The site on the target, restriction endonuclease subunit S from Hymenobacter, posed a problem of mixed chemistry. Along its helical surface, leucines, alanines and valines lie among charged and polar side chains, so a binder has to cover nonpolar patches while leaving nearby charges with either water or a partner. The binder examined here was a 64-residue minibinder. All structures and binding outcomes were computed, and none has been tested by experiment.

Target sequence: MILLQELVDIVSGATLREKPTPEPDGSLYIIQVRDVASPYNELADDPLRTELPSVPKQQFLQPQDILLLAKGPRNPAVLYTKPWPRAIAMSFFFRLRVHDPATTDAGYLTWYLNSTPGQAALQSLRQGSSVAGITKPLLGCLEIPLPNLQVQRHIAHVADALRREAKLADSLREKRALAIEQALLTQINTEE

Starting binder sequence: MISIIEEEIEFYKLSLKIRREVIDFLESTKSKDSDKLISILKEEAKRIEKQLAGLNEYKKKYGN

Co-folded model of the target and the binder:
């Protein structure tokens, strides 16, 4: 077991003084709580876009960053894989960035944080009000099982495949339901 | 219709791949604690293989 703060840099999401004005052609992508899609723990493809004159480079997301939703009743973790070069996450998130990818796989950490034991451990850190959320010092003290990198990558690969399988299953269920609905609708016009 | 069947084939291919990979991993550990799960996954893989065969035949019959 290793402390999370020994594996990743933990940075709070951005706090904006004012709500940003939507700009459909804006160069800045802003990731909010609503952009985390349940149940797959993925980022939606249509976050708020805007234009802001200055954003510190340190706030920009990089591939393989992990976004952990630290406030609210649920604490999903999302692996950042989007191609957007200027993207920031809002303050309900912590951004976790792996120190050394040669020893620690971000996909594995994302899987563990979303696992039953990971969620139980995250829930135990929420002392006091549910609105307060998880603090950065307490999150840094979270204990992570860290097998060798080959096992981590295998787990990450299987977890990604299971997520894609679940999405396909739900898509198929929705398409069949729609097809049946369309067939049933033809029956209500039989007297015409 | 054809896209539903093609998507279903893709789903079962992925499900089969997952079962085979997990079985291989669990067998490599040689833990008796996994024997029941391995048996379940092997039976699921057999059922998935049958479903794929049936879907592929259906696609050939009604896909043109």
């Amino acid at each position: 077991m290793i402390l999370l703060q020994e594996l990743v840099d933990i940075v709070s999401g951005a706090t904006l003084r004012e709500k940003p004005t939507p700009e459909p052609d804006g160069s800045l992508y802003i990731i909010q709580v609503r952009d985390v899609a349940s149940p797959y723990n993925e980022l939606a493809d249509d976050p708020l876009r805007t234009e802001l004159p200055s954003v510190p480079k340190q706030q920009f997301l990089q591939p393989q960053d992990i976004l952990l939703l630290a406030k609210g009743p649920r604490n999903p973790a999302v692996l950042y894989t989007k191609p957007w070069p200027r993207a920031i996450a809002m303050s309900f998130f912590f951004r976790l960035r792996v120190h050394d990818p040669a020893t620690t796989d971000a996909g594995y950490l994302t899987w563990y944080l979303n696992s039953t034991p990971g969620q139980a451990a995250l829930q135990s850190l929420r002392q006091g009000s549910s609105v307060a959320g998880i603090t950065k010092p307490l999150l840094g003290c979270l204990e992570i099982p860290l097998p060798n990198l080959q096992v981590q990558r295998h787990i990450a690969h299987v977890a990604d495949a299971l997520r894609r399988e679940a999405k396909l299953a739900d898509s198929l269920r929705e398409k069949r339901a729609l097809a049946i609905e369309q067939a049933l609708l033809t029956q209500i016009n039989t007297e015409e | 219709m054809i896209s539903i069947i093609e998507e279903e084939i893709e789903f079962y291919k992925l499900s089969l791949k997952i079962r085979r990979e997990v079985i291989d991993f669990l067998e490599s550990t040689k833990s008796k604690d996994s024997d029941k799960l391995i048996s379940i996954l092997k039976e699921e893989a057999k059922r998935i293989e049958k479903q794929l065969a049936g879907l592929n035949e259906y696609k050939k019959k009604y896909g043109n």

In the starting model, the binder's first helix ran along the target, with binder I4 against target K175 at one end and binder F25 against target H154 at the other. Throughout, residues numbered above 150 belong to the target and the rest to the binder. Each design was made from, and compared with, the best one up to that point, called the baseline.

## Design 1: F11K

F11K replaced an aromatic ring in the first helix that lay against target E165, L168, A169 and L172. Carrying F11K, the binder was predicted to bind less well than the baseline. K11 still reached E165 and L168 but not A169 or L172, and binder E7 lost its contact with L168 and its hydrogen bond to S171. A flexible, charged chain probably covered this largely nonpolar patch less well than a ring. F11 was retained.

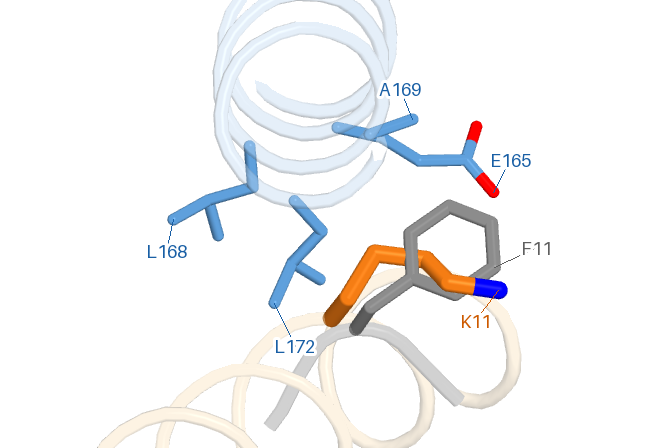
F11K beside target E165, L168, A169 and L172, with the old side chain in gray, the new one in orange and target residues in blue. The close-ups each come from a single predicted structure, whose polar contacts are dashed; only those that persist from model to model count as bonds in the text.

## Design 2: L14K

One helical turn along, L14K replaced a leucine that rested on target R164 and E165. Our model estimated that L14K greatly diminished binding, and it was discarded. The binder could not be placed reliably on the target, so its new contacts were unknown. Lysine might in principle have paired with E165, but the loss of leucine packing and a positive charge near R164 may have mattered more.

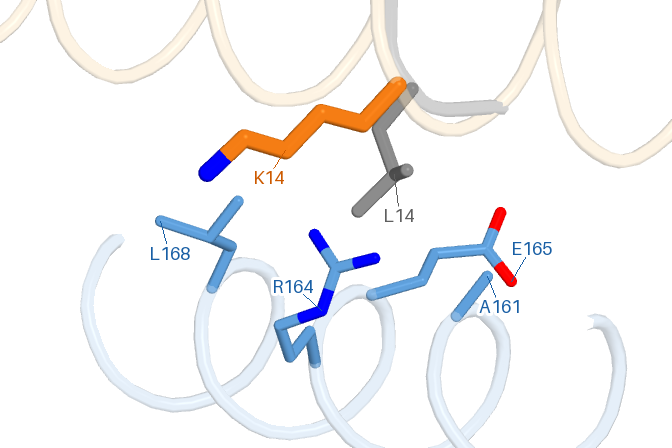
L14K, laid onto the earlier design's pose, with target A161, R164, E165 and L168.

## Design 3: M1S+I5T

M1S+I5T changed a residue in the N-terminal loop and another in the first helix, neither in steady contact with the target. As far as predicted binding went, the pair was about neutral and was not kept. S1 and T5 likewise formed no lasting contacts, which probably explained why smaller, polar side chains were tolerated.

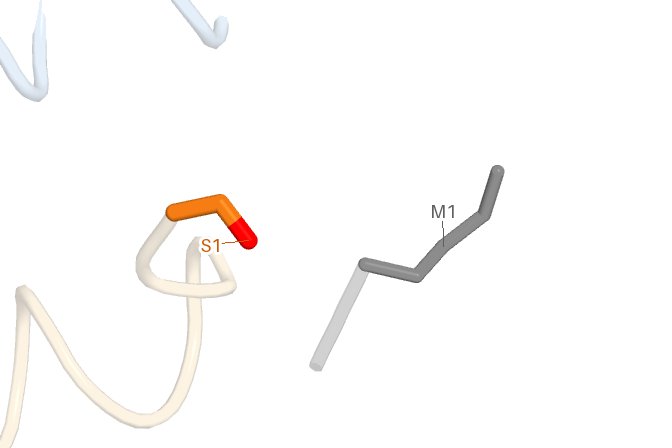
M1S, with the old binder laid onto the new pose and no target residue near enough to draw.

## Design 4: F25W

F25W enlarged the ring that met target H154 at one end of the interface. The mutation boosted predicted affinity for the target, and this design became the baseline. W25 kept the H154 contact and also reached V151. The broader indole ring plausibly covered surface that phenylalanine had left exposed.

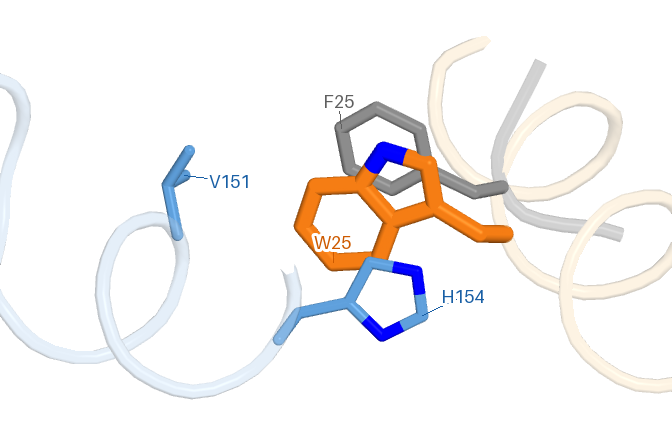
F25W with target V151 and H154.

## Design 5: E10A+F11Y

E10A+F11Y altered neighbors in the first helix: E10 touched target L168, and F11 lay across E165, L168, A169 and L172. If both mutations were made, the binder was expected to bind about equally well, so the baseline stood. A10 only grazed L168, whereas Y11 kept the partners of the old ring. New packing appeared between E7 and K175, S15 and E165, and W25 and I155, without evident benefit. Keeping an aromatic ring at position 11 apparently preserved the fit.

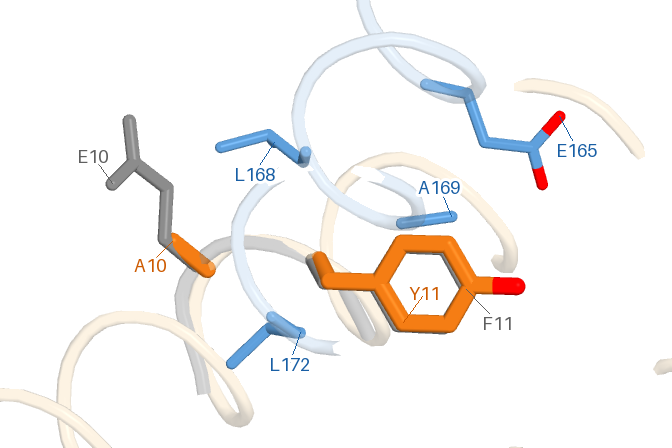
E10A+F11Y with target E165, L168, A169 and L172.

## Design 6: S3E

S3E placed a negative charge in the N-terminal loop, where serine had no stable target partner. With S3E, the binder was essentially unchanged in predicted binding, and the mutation was set aside. E3 found no stable partner either, although E7 gained packing against target K175. The added charge probably remained in solvent.

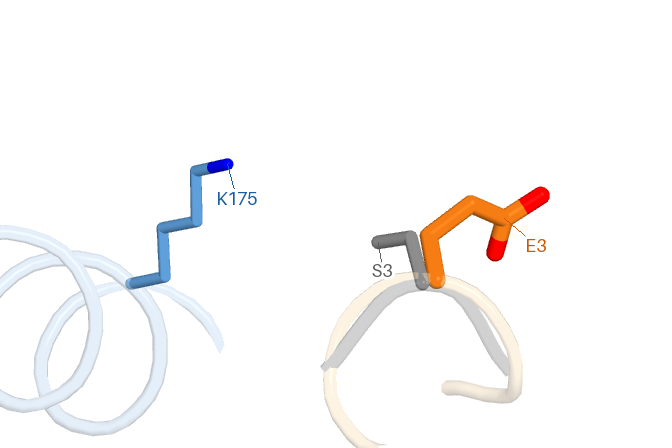
S3E with target K175.

## Design 7: I18L

I18L exchanged isomers in the middle of the interface, where isoleucine contacted target A161, L162 and E165. Our model estimated that I18L diminished binding, and I18 stayed. L18 held A161 and L162 but lost E165, while E7 gained packing against K175. Because the two residues match in size and are similarly nonpolar, the result suggested that this spot was sensitive to side-chain shape.

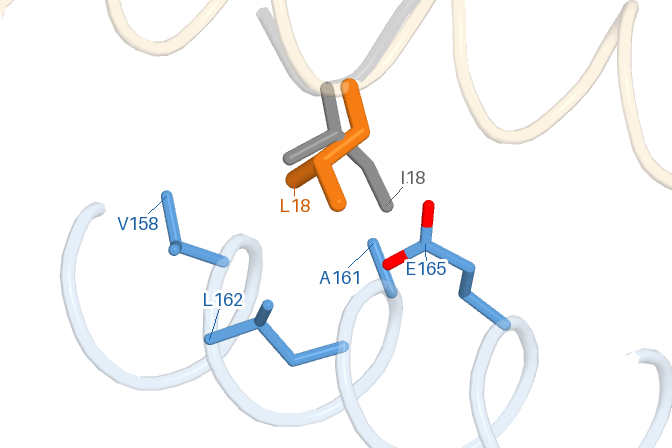
I18L with target V158, A161, L162 and E165.

## Design 8: I4L+E10Y

I4L+E10Y changed two residues early in the first helix, which touched target K175 and L168, respectively. For binding to the target, the combination was computed to be roughly neutral, and it was not adopted. L4 reached R176 as well as K175, and Y10 stayed on L168, but E7 lost its L168 contact and its hydrogen bond to S171. The gains and losses may have cancelled, or each may have mattered little.

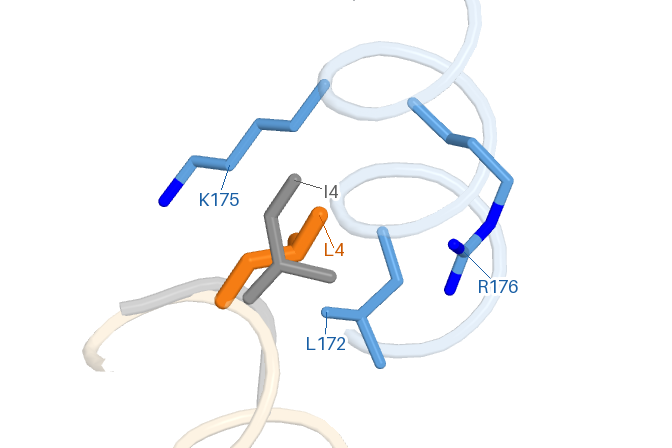
I4L with target L172, K175 and R176.

## Design 9: L14M+I18V

L14M+I18V made two conservative changes at the center, where L14 met target R164 and E165, and I18 met A161, L162 and E165. The mutations severely compromised predicted affinity and were rejected. M14 traded R164 for L168, and V18 kept the partners of isoleucine. Elsewhere, E7 packing shifted from L168 to K175, S15 gained packing with E165, and W25 reached I155. These contacts did not explain so large a loss. A more flexible methionine or a smaller valine could have loosened the fit, but neither was tested alone.

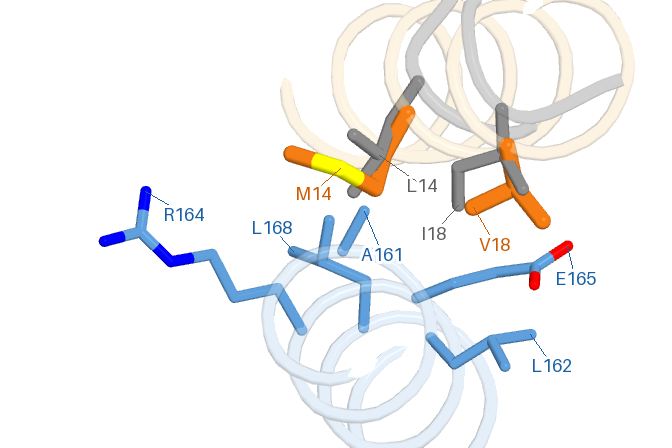
L14M+I18V with target A161, L162, R164, E165 and L168.

## Design 10: E7D

E7D shortened a first-helix glutamate that lay against target L168 and L172, hydrogen-bonded to S171 and formed a salt bridge with K175. With this mutation made, the binder was predicted to bind about as well as before, and the baseline was left as it was. D7 kept L172 and the salt bridge but gave up L168 and S171. This suggested that the hydrogen bond had contributed little.

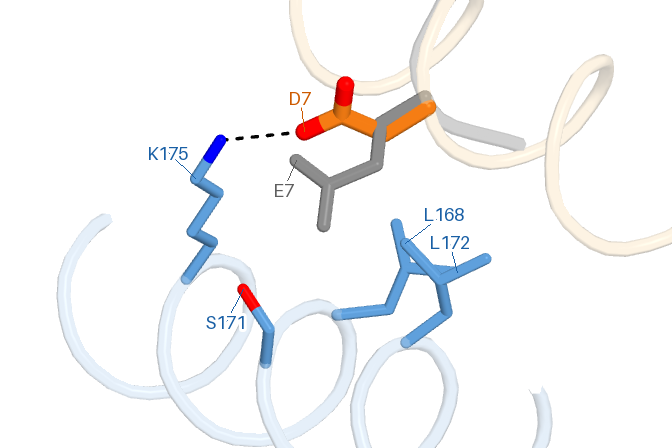
E7D with target L168, S171, L172 and K175.

## Design 11: E8W+I18H

E8W+I18H replaced a glutamate that touched target L172 and formed a salt bridge with R176, along with the isoleucine on A161, L162 and E165. Carrying both, the binder was greatly impaired in predicted binding relative to the baseline, and the pair was dropped. No dependable bound arrangement emerged. Losing the salt bridge and setting a polar imidazole against nonpolar A161 and L162 were both plausible causes, and they could not be separated.

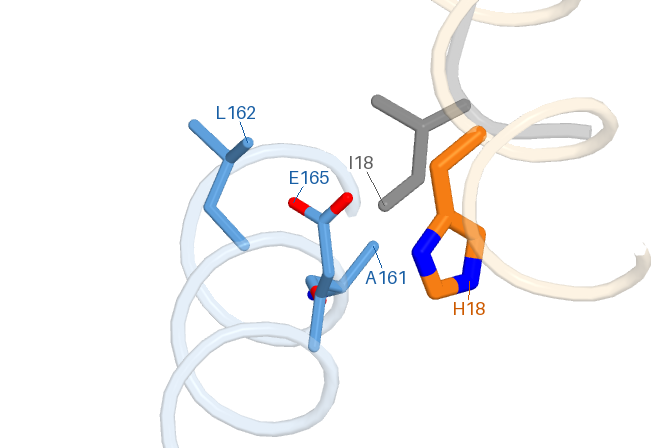
I18H with target A161, L162 and E165.

## Design 12: L14F+I18T

L14F+I18T put a ring in place of the leucine on target R164 and E165, and a small polar residue in place of the isoleucine on A161, L162 and E165. Our model estimated that the pair sharply diminished binding, so neither was carried forward. The position of the binder was too uncertain to assign contacts. Phenylalanine may have been too bulky, and threonine, though branched like isoleucine, offers less nonpolar surface. Either or both could have been responsible.

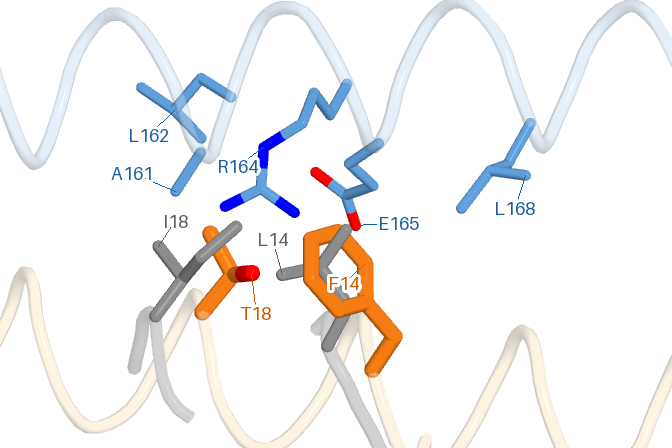
L14F+I18T with target A161, L162, R164, E165 and L168.

## Design 13: E10A

E10A, this time alone, trimmed the glutamate that leaned on target L168. As far as modeled binding went, it was close to neutral and was not retained. A10 made only marginal contact with L168, and E7 gained packing against K175. Together with the earlier designs carrying alanine or tyrosine here, this implied that position 10 was peripheral.

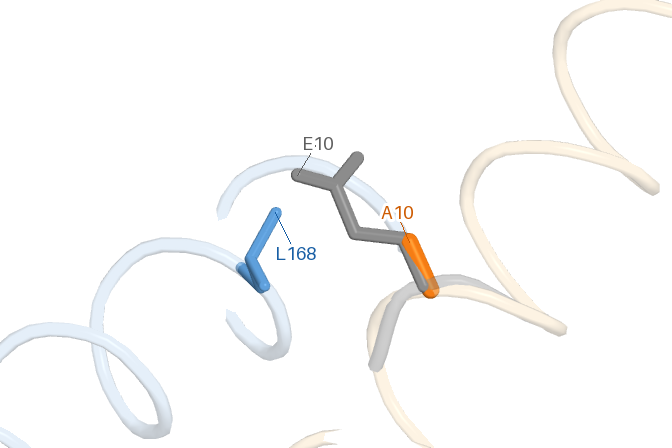
E10A with target L168.

## Design 14: L14Y

L14Y introduced a phenol ring where leucine sat against target R164 and E165. The mutation heavily compromised predicted affinity, and L14 remained. Y14 contacted A161, R164, E165 and L168 and hydrogen-bonded to the A161 backbone, while W25 gained V158 and E7 gained packing with K175. However, I4 lost K175, and E7 lost L168 and its bond to S171. The ring may have forced the helix into a less favorable seating, so that more contacts at one position did not mean a better overall fit.

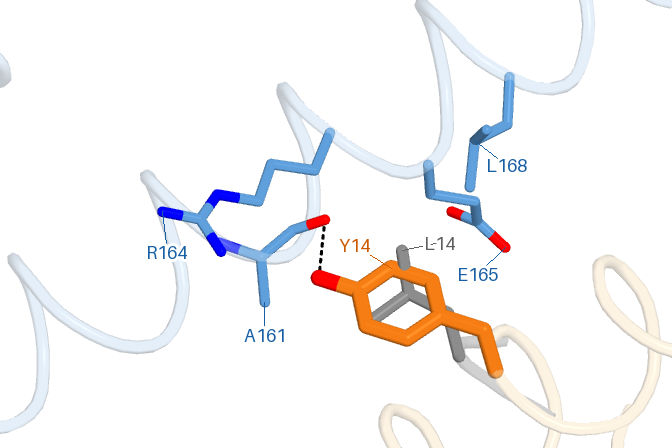
L14Y with target A161, R164, E165 and L168.

## Design 15: I4Y

I4Y placed a phenol ring at the start of the first helix, where isoleucine touched target K175. If I4Y was made, the binder was expected to bind about equally well, and the baseline did not change. Y4 spread over L172, K175 and R176. At this edge there appeared to be room for a ring, but extra contact there, partly with long, mobile side chains, probably added little.

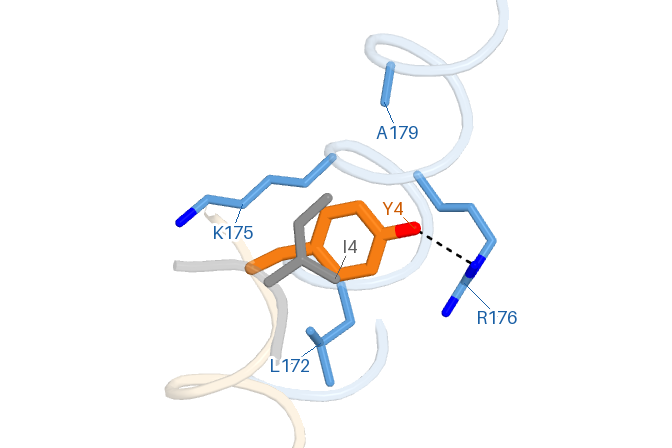
I4Y with target L172, K175, R176 and A179.

## Design 16: E8M+R19K

E8M+R19K altered two salt-bridging residues: E8 paired with target R176 and also touched L172, and R19 paired with target E165. Carrying these mutations, the binder was far weaker than the baseline in predicted binding, and they were discarded. The model gave no trustworthy placement. Methionine cannot form a salt bridge, and lysine keeps the charge of arginine with less reach and fewer hydrogen-bonding options. Either change could have weakened a charge pair, although neither was isolated.

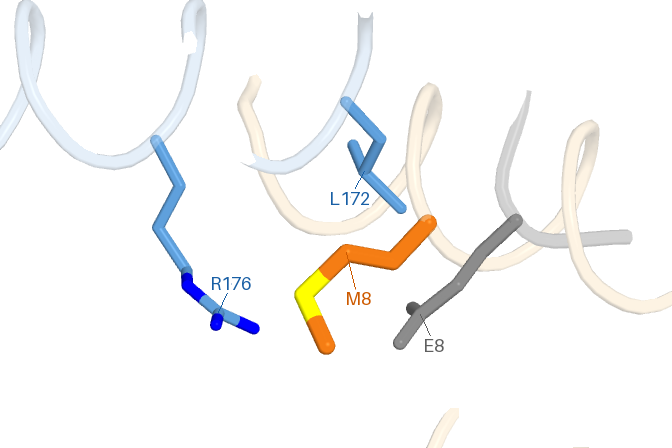
E8M with target L172 and R176.

## Design 17: E7L+F11Y

E7L+F11Y removed the glutamate that engaged target L168, S171, L172 and K175, and added a hydroxyl to the ring on E165, L168, A169 and L172. Our model estimated that the pair boosted binding, and it became the baseline. L7 packed against L168, S171, L172 and K175 without the former hydrogen bond or salt bridge. Y11 kept the contacts of phenylalanine, and L14 additionally reached L168. Leucine plausibly suited the two target leucines better than a carboxylate did. F11Y had shown no benefit alongside E10A, but E7L was never made alone, so the gain could be assigned only to the pair.

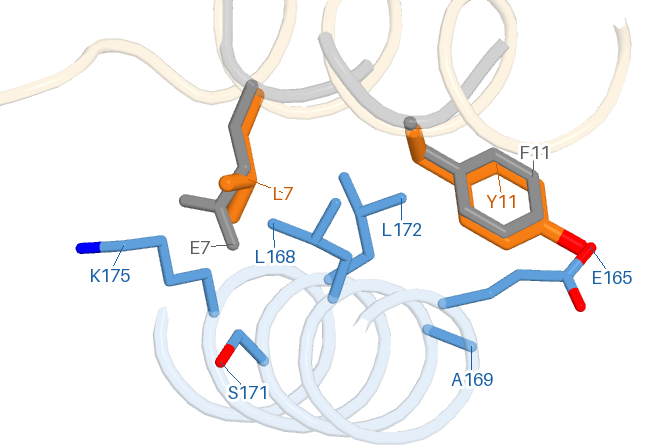
E7L+F11Y with target E165, L168, A169, S171, L172 and K175.

## The resulting binder

The best design overall carried E7L+F11Y+F25W. It was predicted to bind far better than the starting binder, and its interface was modeled with confidence.

Final binder sequence: MISIIELEIEYYKLSLKIRREVIDWLESTKSKDSDKLISILKEEAKRIEKQLAGLNEYKKKYGN

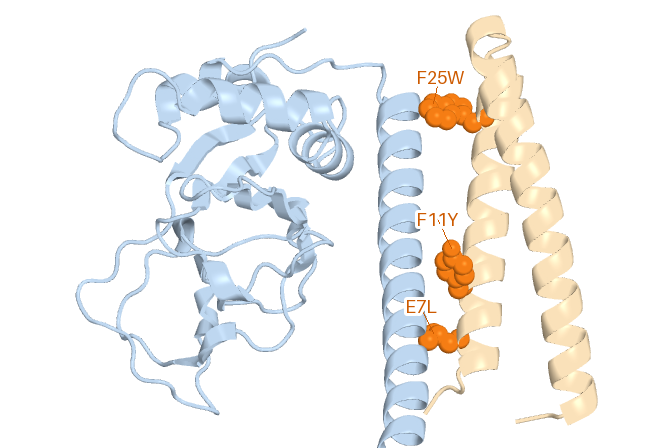
The whole final complex, with the target in pale blue, the binder in pale orange and the side chains changed by E7L+F11Y+F25W as orange spheres.

## What the predictions favored

The predictions favored a helix presenting a nonpolar stripe at binder positions 7, 11, 14 and 18, continued by V22 on target V158. The center was the most demanding part. Leucine was preferred at position 14, against R164, E165 and L168, and isoleucine at position 18, against A161, L162 and E165. Every design that changed either fared worse, even with conservative substitutions. Position 11 favored an aromatic ring, phenylalanine or tyrosine, over the patch around A169 and L172, and leucine at position 7 was favorable in combination with Y11. At position 25, tryptophan was preferred to phenylalanine against H154, although its added contact with V151 was not evident in the final model.

Polar pairs flanked this stripe: binder E8 with target R176, S15 and R19 with E165, and E21 with H157. Keeping E8 and R19 appeared prudent, although they were changed only in double mutants, and S15, E21 and V22 were never varied. Positions 1, 3, 4, 5 and 10 tolerated the substitutions tried but offered no gain. The predictions argued against lysine at position 11 or 14, an aromatic ring at position 14, and reshaping the side chain at position 18.